The binder covers a surface near the C-terminal end of a DUF4116 domain-containing protein from Paraburkholderia. There, a helical stretch and its flanking loops display aliphatic and aromatic side chains among charged ones. The starting design, a 70-residue minibinder, rests its second and third helices on this surface.

Target: MSNIETNIDWDDKKQVRSAVRKACVLHHASDRLKDDDDVALSAIRASPIQLIEVSERLKNDQEFLLKGIASQAKVYRYLTDAQKADEDFLIKALEVKPEVKKYITDELKREIGNTDPLKFLKARKLYEKLTPEIEQKYGIAPEYEPAKPRFKI

Starting design: NEKEEKVKELIERAEELLKEAKSEGENEFVEFLARFLKAAKIKRKHGITSDEETIFLLSTLIAVLKEMLE

Folding the sequences together gives this model.
Amino acid sequence: MSNIETNIDWDDKKQVRSAVRKACVLHHASDRLKDDDDVALSAIRASPIQLIEVSERLKNDQEFLLKGIASQAKVYRYLTDAQKADEDFLIKALEVKPEVKKYITDELKREIGNTDPLKFLKARKLYEKLTPEIEQKYGIAPEYEPAKPRFKI
Amino acid sequence: NEKEEKVKELIERAEELLKEAKSEGENEFVEFLARFLKAAKIKRKHGITSDEETIFLLSTLIAVLKEMLE
């Protein structure tokens, strides 16, 4: 047990916020402080892996996650596979922090190729929004199978 | 007529935007958009789509390309 751990009141906000900035120790914090936005943000800014120890509420709070990502792009790396599959969220993440592109999945990187990820995702989202109207109104579709993860005809 | 001239204008615009998109980065989606333009031109040539329908398809393609480039 480190000296920092033995001298800390793990339910005291000021002490815990300071500790998580210096070391990966959020797991020692009380449940109240793992659910505290300020303490949790200080922890994931300093060491993104501490996201594993924040409350379940904060792990699923997109506004909180975007604040964390805005301060430290690497936070995106510790999202679940289900969260990384949410391309609407990825668009928001790339808007607040372009460096998130370093942490997108390899499958998505291959699909995007050399195109800017944010521009690619926005254009594909626009196409997918408009495609049902084209098919319904005119009975016309190009030879296209919109693939996530691929576009082949 | 006016619609025929509009179709020609939109084809030229779409071709210009596709060239720009390819120069910025190639991927399967950009290649798909190139095939979309080709299909729209072929369908119009064979009378499968009217000029009005072709204008709608080309305008949609141009909007998507502009989103990728802007």

All structures and outcomes here are computed predictions, not measurements. Each variant is built on the working design, the best so far, and compared with it. Residues numbered up to 70 are the binder's, and those above 100 are the target's.

## Variant 1: entering helix 2

The N27->F + F29->E variant is thought to leave the binder less able to bind. In the starting design, N27 hydrogen-bonds to target T115 and the I112 backbone, while F29 packs against F120, A123, R124 and Y127. No reliable pose emerges, possibly because the pair removes hydrogen-bonding groups and puts a charge on a largely nonpolar patch.

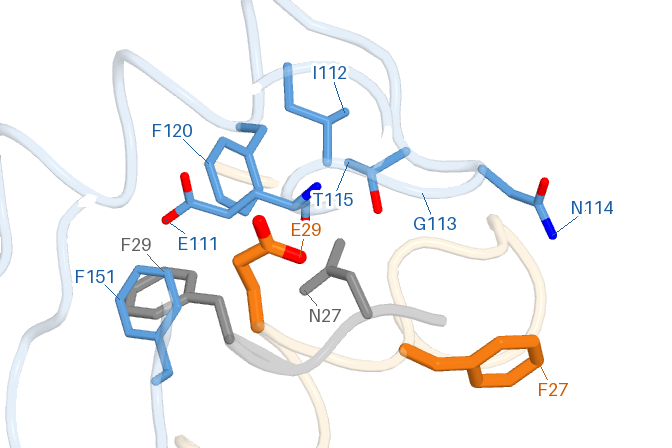
F29->E + N27->F near target I112, T115 and F120, overlaid on the earlier pose, with old side chains gray, new ones orange and target residues blue. Here and below, any dashes link polar atoms that lie close in one sampled model; some don't hold up in repeat predictions, and the text doesn't count them.

## Variant 2: both contact helices

The predicted effect of F36->H + L57->P + A63->P is detrimental. F36 ordinarily meets target Y127, L57 meets I140, and A63 grazes L126. The variant cannot be placed with confidence. Proline lacks a backbone NH, so two of them probably disrupt helix 3.

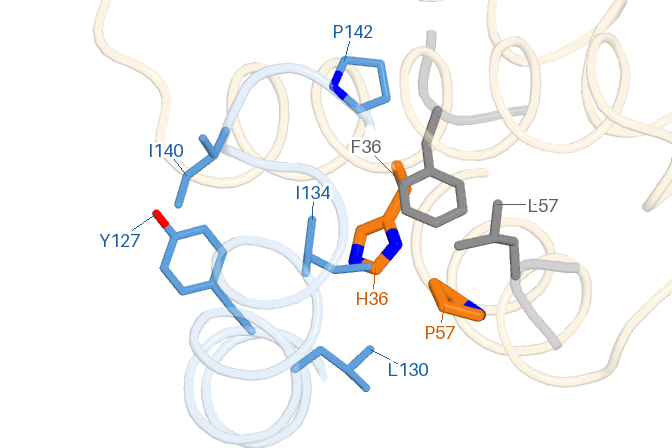
F36->H + L57->P beside target Y127, I134 and I140.

## Variant 3: helix 2 and its loops

When N27->K + F32->M + T49->F is introduced, modelled binding weakens. The variant gives up N27's amide and the F32 ring that lies against target Y127, P142 and Y144; T49 has no steady partner. With the pose uncertain, the cause stays open.

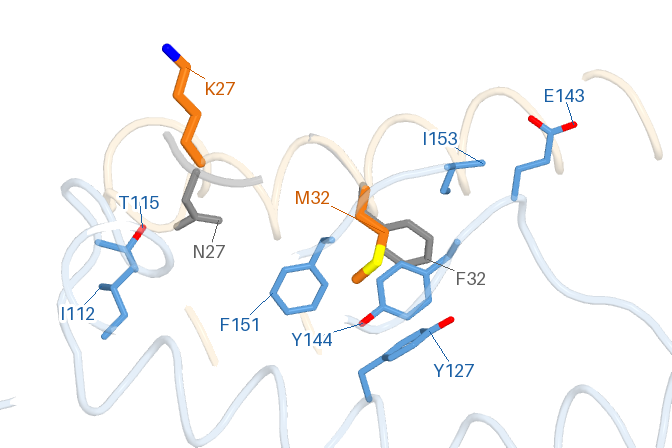
F32->M + N27->K on the earlier pose, near target I112, Y127 and Y144.

## Variant 4: two isoleucines

For F32->I + K43->I, the prediction is a loss of affinity. Besides removing the F32 ring, this shortens the side chain that reaches target I140 from position 43. No dependable pose results. Branched isoleucine may suit these helical sites poorly.

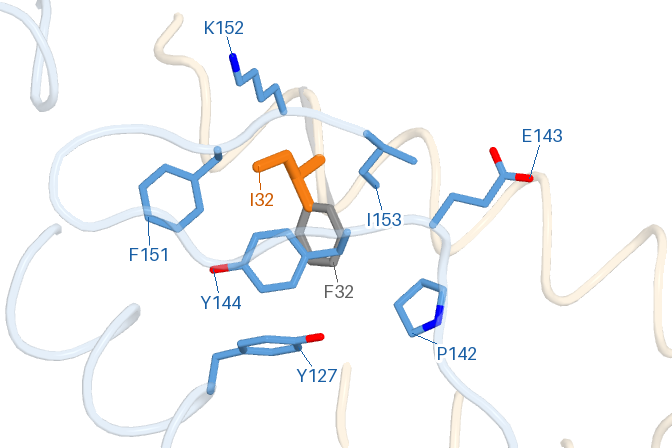
F32->I on the earlier pose, near target Y127, P142 and Y144.

## Variant 5: positions 28, 29 and 63

Between E28->M + F29->S + A63->Q and the working design, predicted binding favors the working design. E28 and A63 make little or no contact, so suspicion falls on serine, too small to cover F29's patch between target F120 and Y127. The pose is too uncertain to confirm this.

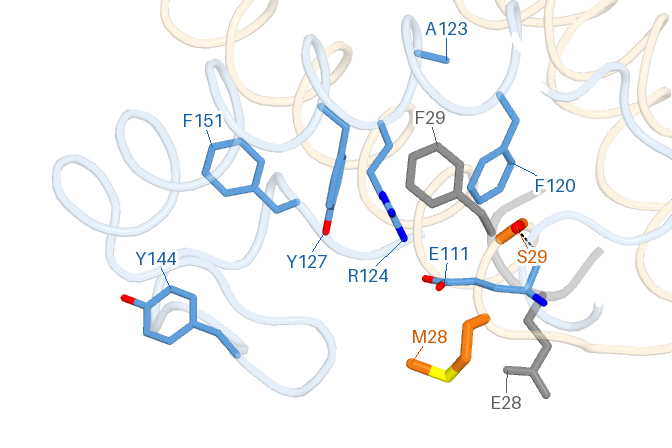
F29->S + E28->M beside target F120, R124 and Y127.

## Variant 6: larger side chains

The F29->W + T60->L variant is expected to bind less well. Both replacements add bulk where packing already exists, at F29's patch and where T60 meets target L130 and I134. Crowding could explain why no convincing pose appears.

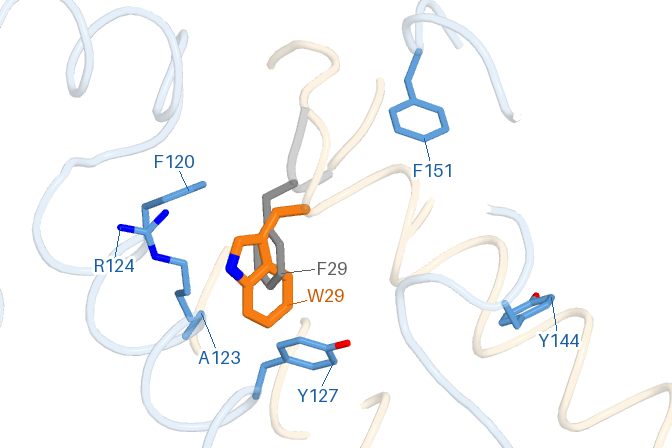
F29->W beside target F120, A123 and Y127.

## Variant 7: three glutamates

The computed effect of E24->N + E53->F + E67->L is unfavorable. E24 brushes target N114 and K119, E53 lies on Y138, and E67 on K122 and A123. Three negative charges disappear from a binder facing several lysines, but without a trustworthy pose the explanation is unsettled.

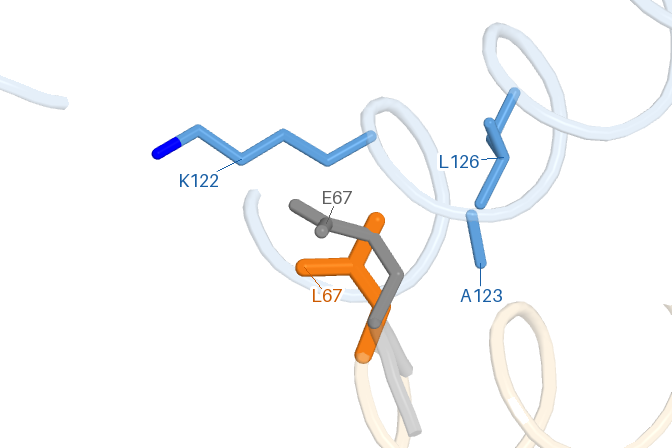
E67->L beside target K122, A123 and L126.

## Variant 8: the first loop and helix 3

With G25->Y + N27->Q + E53->V, predicted binding weakens. G25's backbone and N27 both hydrogen-bond to target T115, and E53 contacts Y138. The variant finds no settled position, perhaps because the loop needs glycine's flexibility or asparagine's shorter reach.

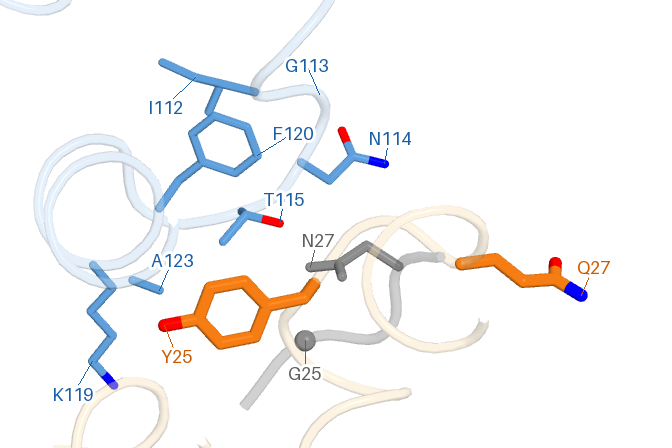
N27->Q + G25->Y near target I112, N114 and T115.

## Variant 9: positions 28, 67 and 70

E28->K + E67->D + E70->L brings a predicted loss of affinity. Only E67 has substantial contacts, with target K122 and A123, and aspartate offers less carbon for such packing. The pose is again unresolved, leaving this a conjecture.

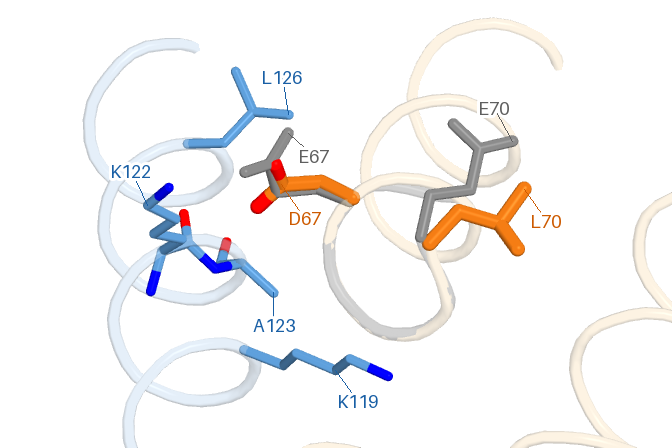
E67->D + E70->L on the earlier pose, near target K119 and K122.

## Variant 10: positions 32, 35 and 67

Set against the working design, F32->K + R35->K + E67->T holds a large predicted advantage. K32 keeps the contact with target Y127 but releases P142 and Y144. K35 loses a glancing contact with E143, and T67 still packs on K122 and A123.

The larger changes lie elsewhere. The pose shifts: N27 leaves target F120, I42 reaches E145 and P146, and K43 hydrogen-bonds to the A141 backbone. Helix 2 seems to engage the target's C-terminal tail better, though no single replacement can be credited. All three enter the working design.

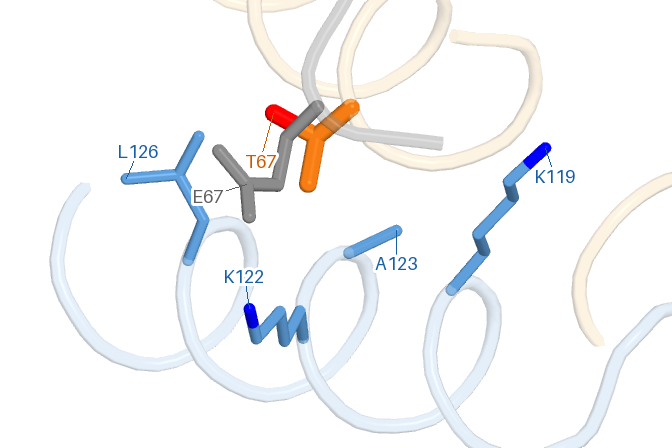
E67->T beside target K122, A123 and L126.

## Variant 11: three polar replacements

The K32->N + M68->N + L69->R variant is thought to be far less able to bind. K32 rests on target Y127 and M68 on F120 and A123, while L69 skims K119. No credible pose remains. Short, polar asparagine is probably a poor substitute for long side chains lying against aromatic rings.

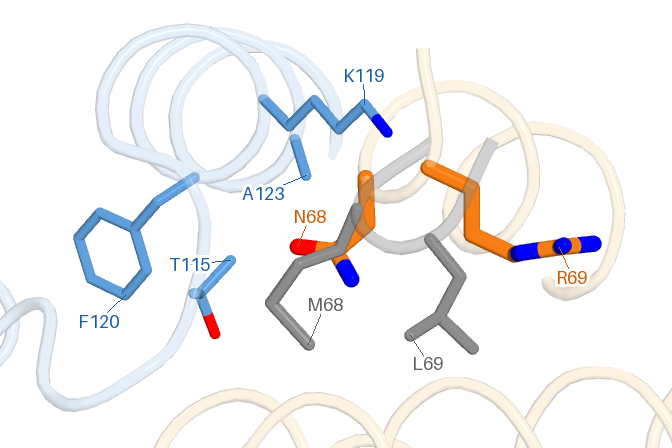
M68->N + L69->R near target K119, F120 and A123.

## Variant 12: positions 32, 56 and 57

The predicted effect of K32->E + F56->W + L57->M is neutral. E32 still packs on target Y127 and adds a hydrogen bond to it. W56 extends the contact with I134 and Y138 to E133 and K137, and M57 trades P142 for I140. Meanwhile I42 and K43 lose some tail contacts, perhaps offsetting these gains. The working design stands.

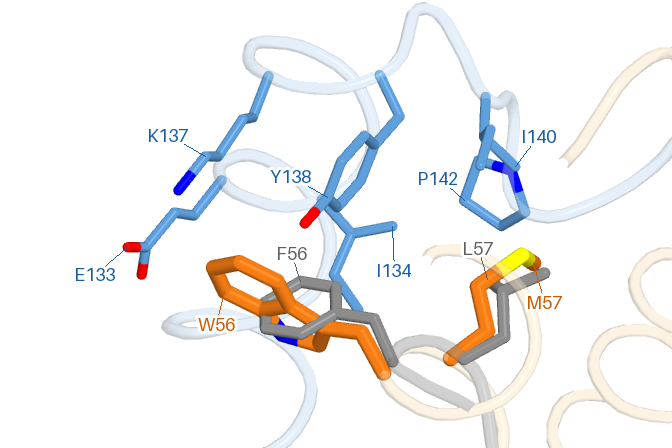
F56->W + L57->M among target I134, K137, Y138 and I140.

## Variant 13: positions 11 and 46

When I11->T + H46->R is introduced, computed binding weakens. H46 packs on target K148 and P149, whereas R46 finds no steady partner. I42 also leaves the tail, and F36 moves from Y127 to I134. Position 11 makes no steady target contact, so threonine might act by loosening the binder's own fold.

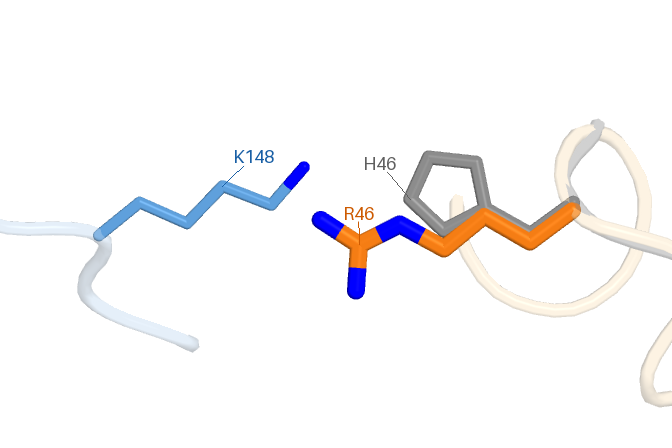
H46->R near target K148, with the earlier binder overlaid on the new pose.

## Variant 14: positions 46 and 56

For H46->R + F56->E, the prediction is a gain of affinity. R46 now hydrogen-bonds to the backbone of target P146 and A147 and packs on P149. E56 keeps phenylalanine's packing on I134 and Y138, adding a salt bridge to K137 and a hydrogen bond to Y138.

Arginine suits exposed backbone carbonyls, and glutamate suits a site that is part nonpolar, part charged. Given variant 13, however, arginine's value appears to depend on the accompanying replacement. Both are carried forward.

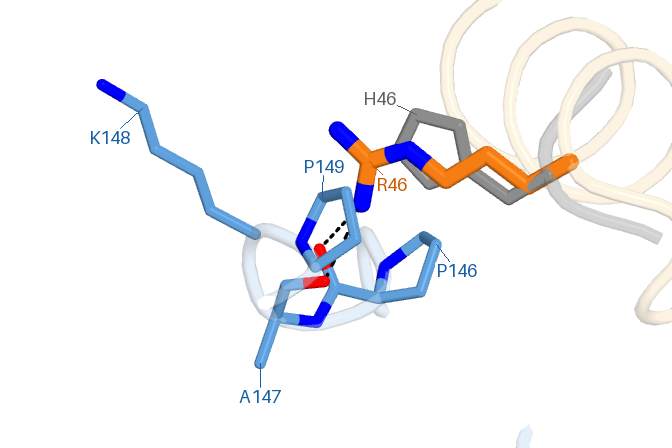
H46->R beside target P146, A147, K148 and P149.

## Variant 15: positions 42 and 61

Comparing I42->E + L61->Y with the working design, predicted binding strongly favors the working design. E42 loses isoleucine's packing on target E145 and P146, and may be repelled by E145. The pose shifts, breaking the K38 salt bridge to E145 and the K43 bond to A141. Neither leucine nor tyrosine at 61 steadily contacts the target.

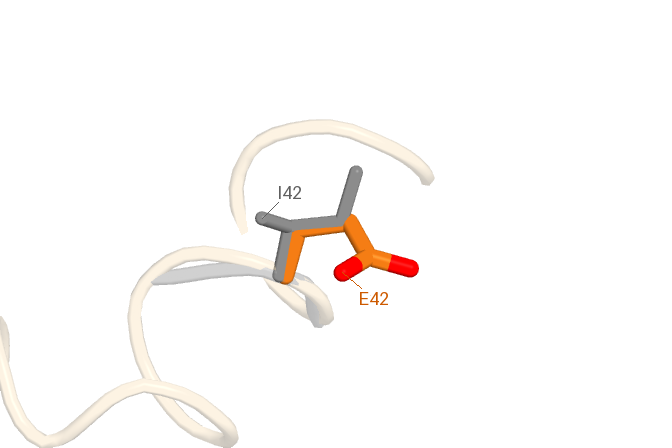
I42->E, with the earlier binder overlaid on the new pose and no target residue near enough to show.

## Variant 16: positions 24 and 61

The E24->K + L61->Y variant is expected to bind far less well. The backbone hydrogen bond from position 24 to target N114 disappears, and I42 leaves E145 and P146. As in variant 15, F36 exchanges P142 for I134. The shared Y61 is thus the likelier cause, perhaps by disturbing the packing between the binder's helices, although it is never tested alone.

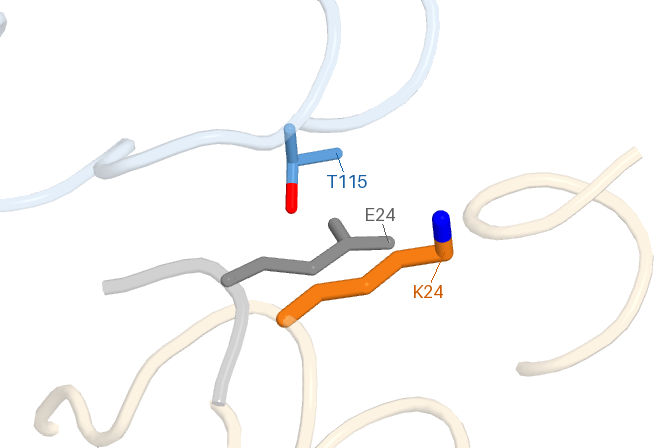
E24->K near target T115.

## Variant 17: positions 36, 56 and 57

The modelled effect of F36->M + E56->Y + L57->I is neutral. Position 36 moves from target Y127 and P142 to I134 and A141. Y56 gives up the K137 salt bridge but hydrogen-bonds to E133, and I57 trades P142 for Y138. In the shifted pose, new packing on Y144 and I140 may compensate for the tail contacts lost by K38 and I42. Nothing is carried forward.

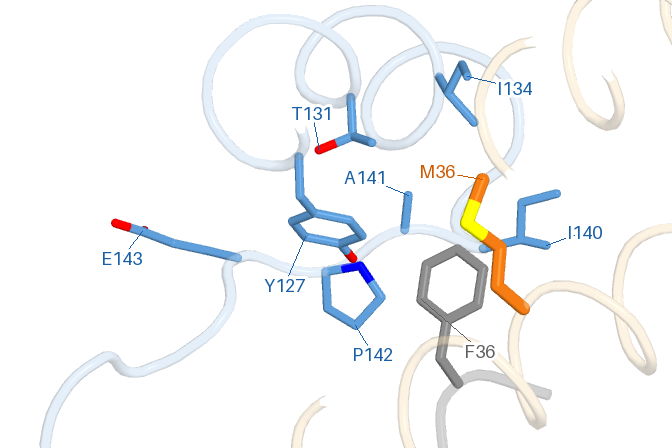
F36->M among target Y127, I134, A141 and P142.

## Variant 18: positions 36 and 70

With F36->M + E70->S, predicted binding weakens. S70 preserves the backbone hydrogen bond to target K119, while M36 keeps Y127 but loses P142. The pose shifts, and K38, I42 and K43 each lose a tail contact. Since both M36 variants shift, phenylalanine may help position helix 2.

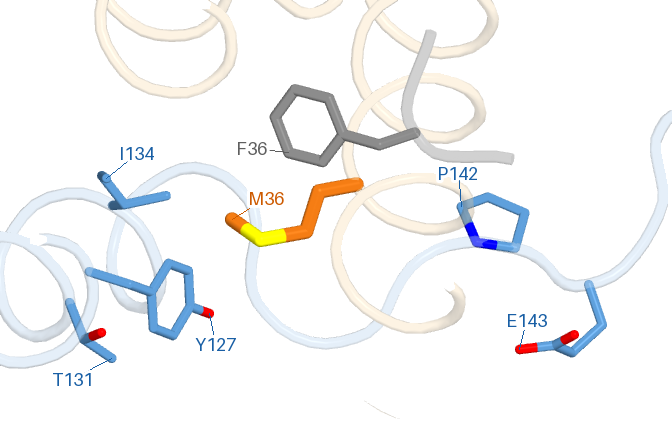
F36->M near target Y127 and P142.

## What the target asks of a binder

The best design is variant 14, which carries F32->K + R35->K + H46->R + F56->E + E67->T. It has a confidently modelled interface and is predicted to bind far better than the start.

Final design: NEKEEKVKELIERAEELLKEAKSEGENEFVEKLAKFLKAAKIKRKRGITSDEETIELLSTLIAVLKTMLE

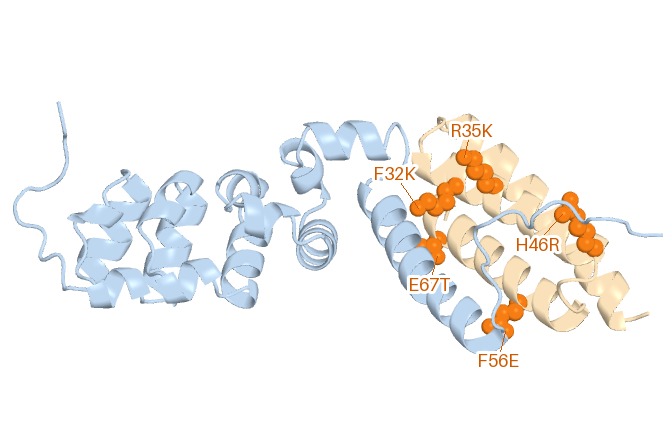
The final complex, with the target pale blue, the binder pale orange and side chains differing from the start as orange spheres.

The predictions favor nonpolar packing along the target's helical face: binder F29 and M68 on F120 and A123, F36 and V64 on Y127, and L57 and T60 on I134. Long, charged side chains fit at 32, and compact threonine at 67. Glutamate at 56 pairs with target K137, though aromatic residues appear in comparably rated variants.

They also favor engaging the target's tail, with nonpolar I42 against P146, basic K38 opposite E145, and K43 and R46 donating hydrogen bonds to its backbone. Because replacements come in groups, the warnings are inferences: avoid prolines in helix 3, replacing F29, short polar residues at 32 and 68, acid at 42, and tyrosine at 61.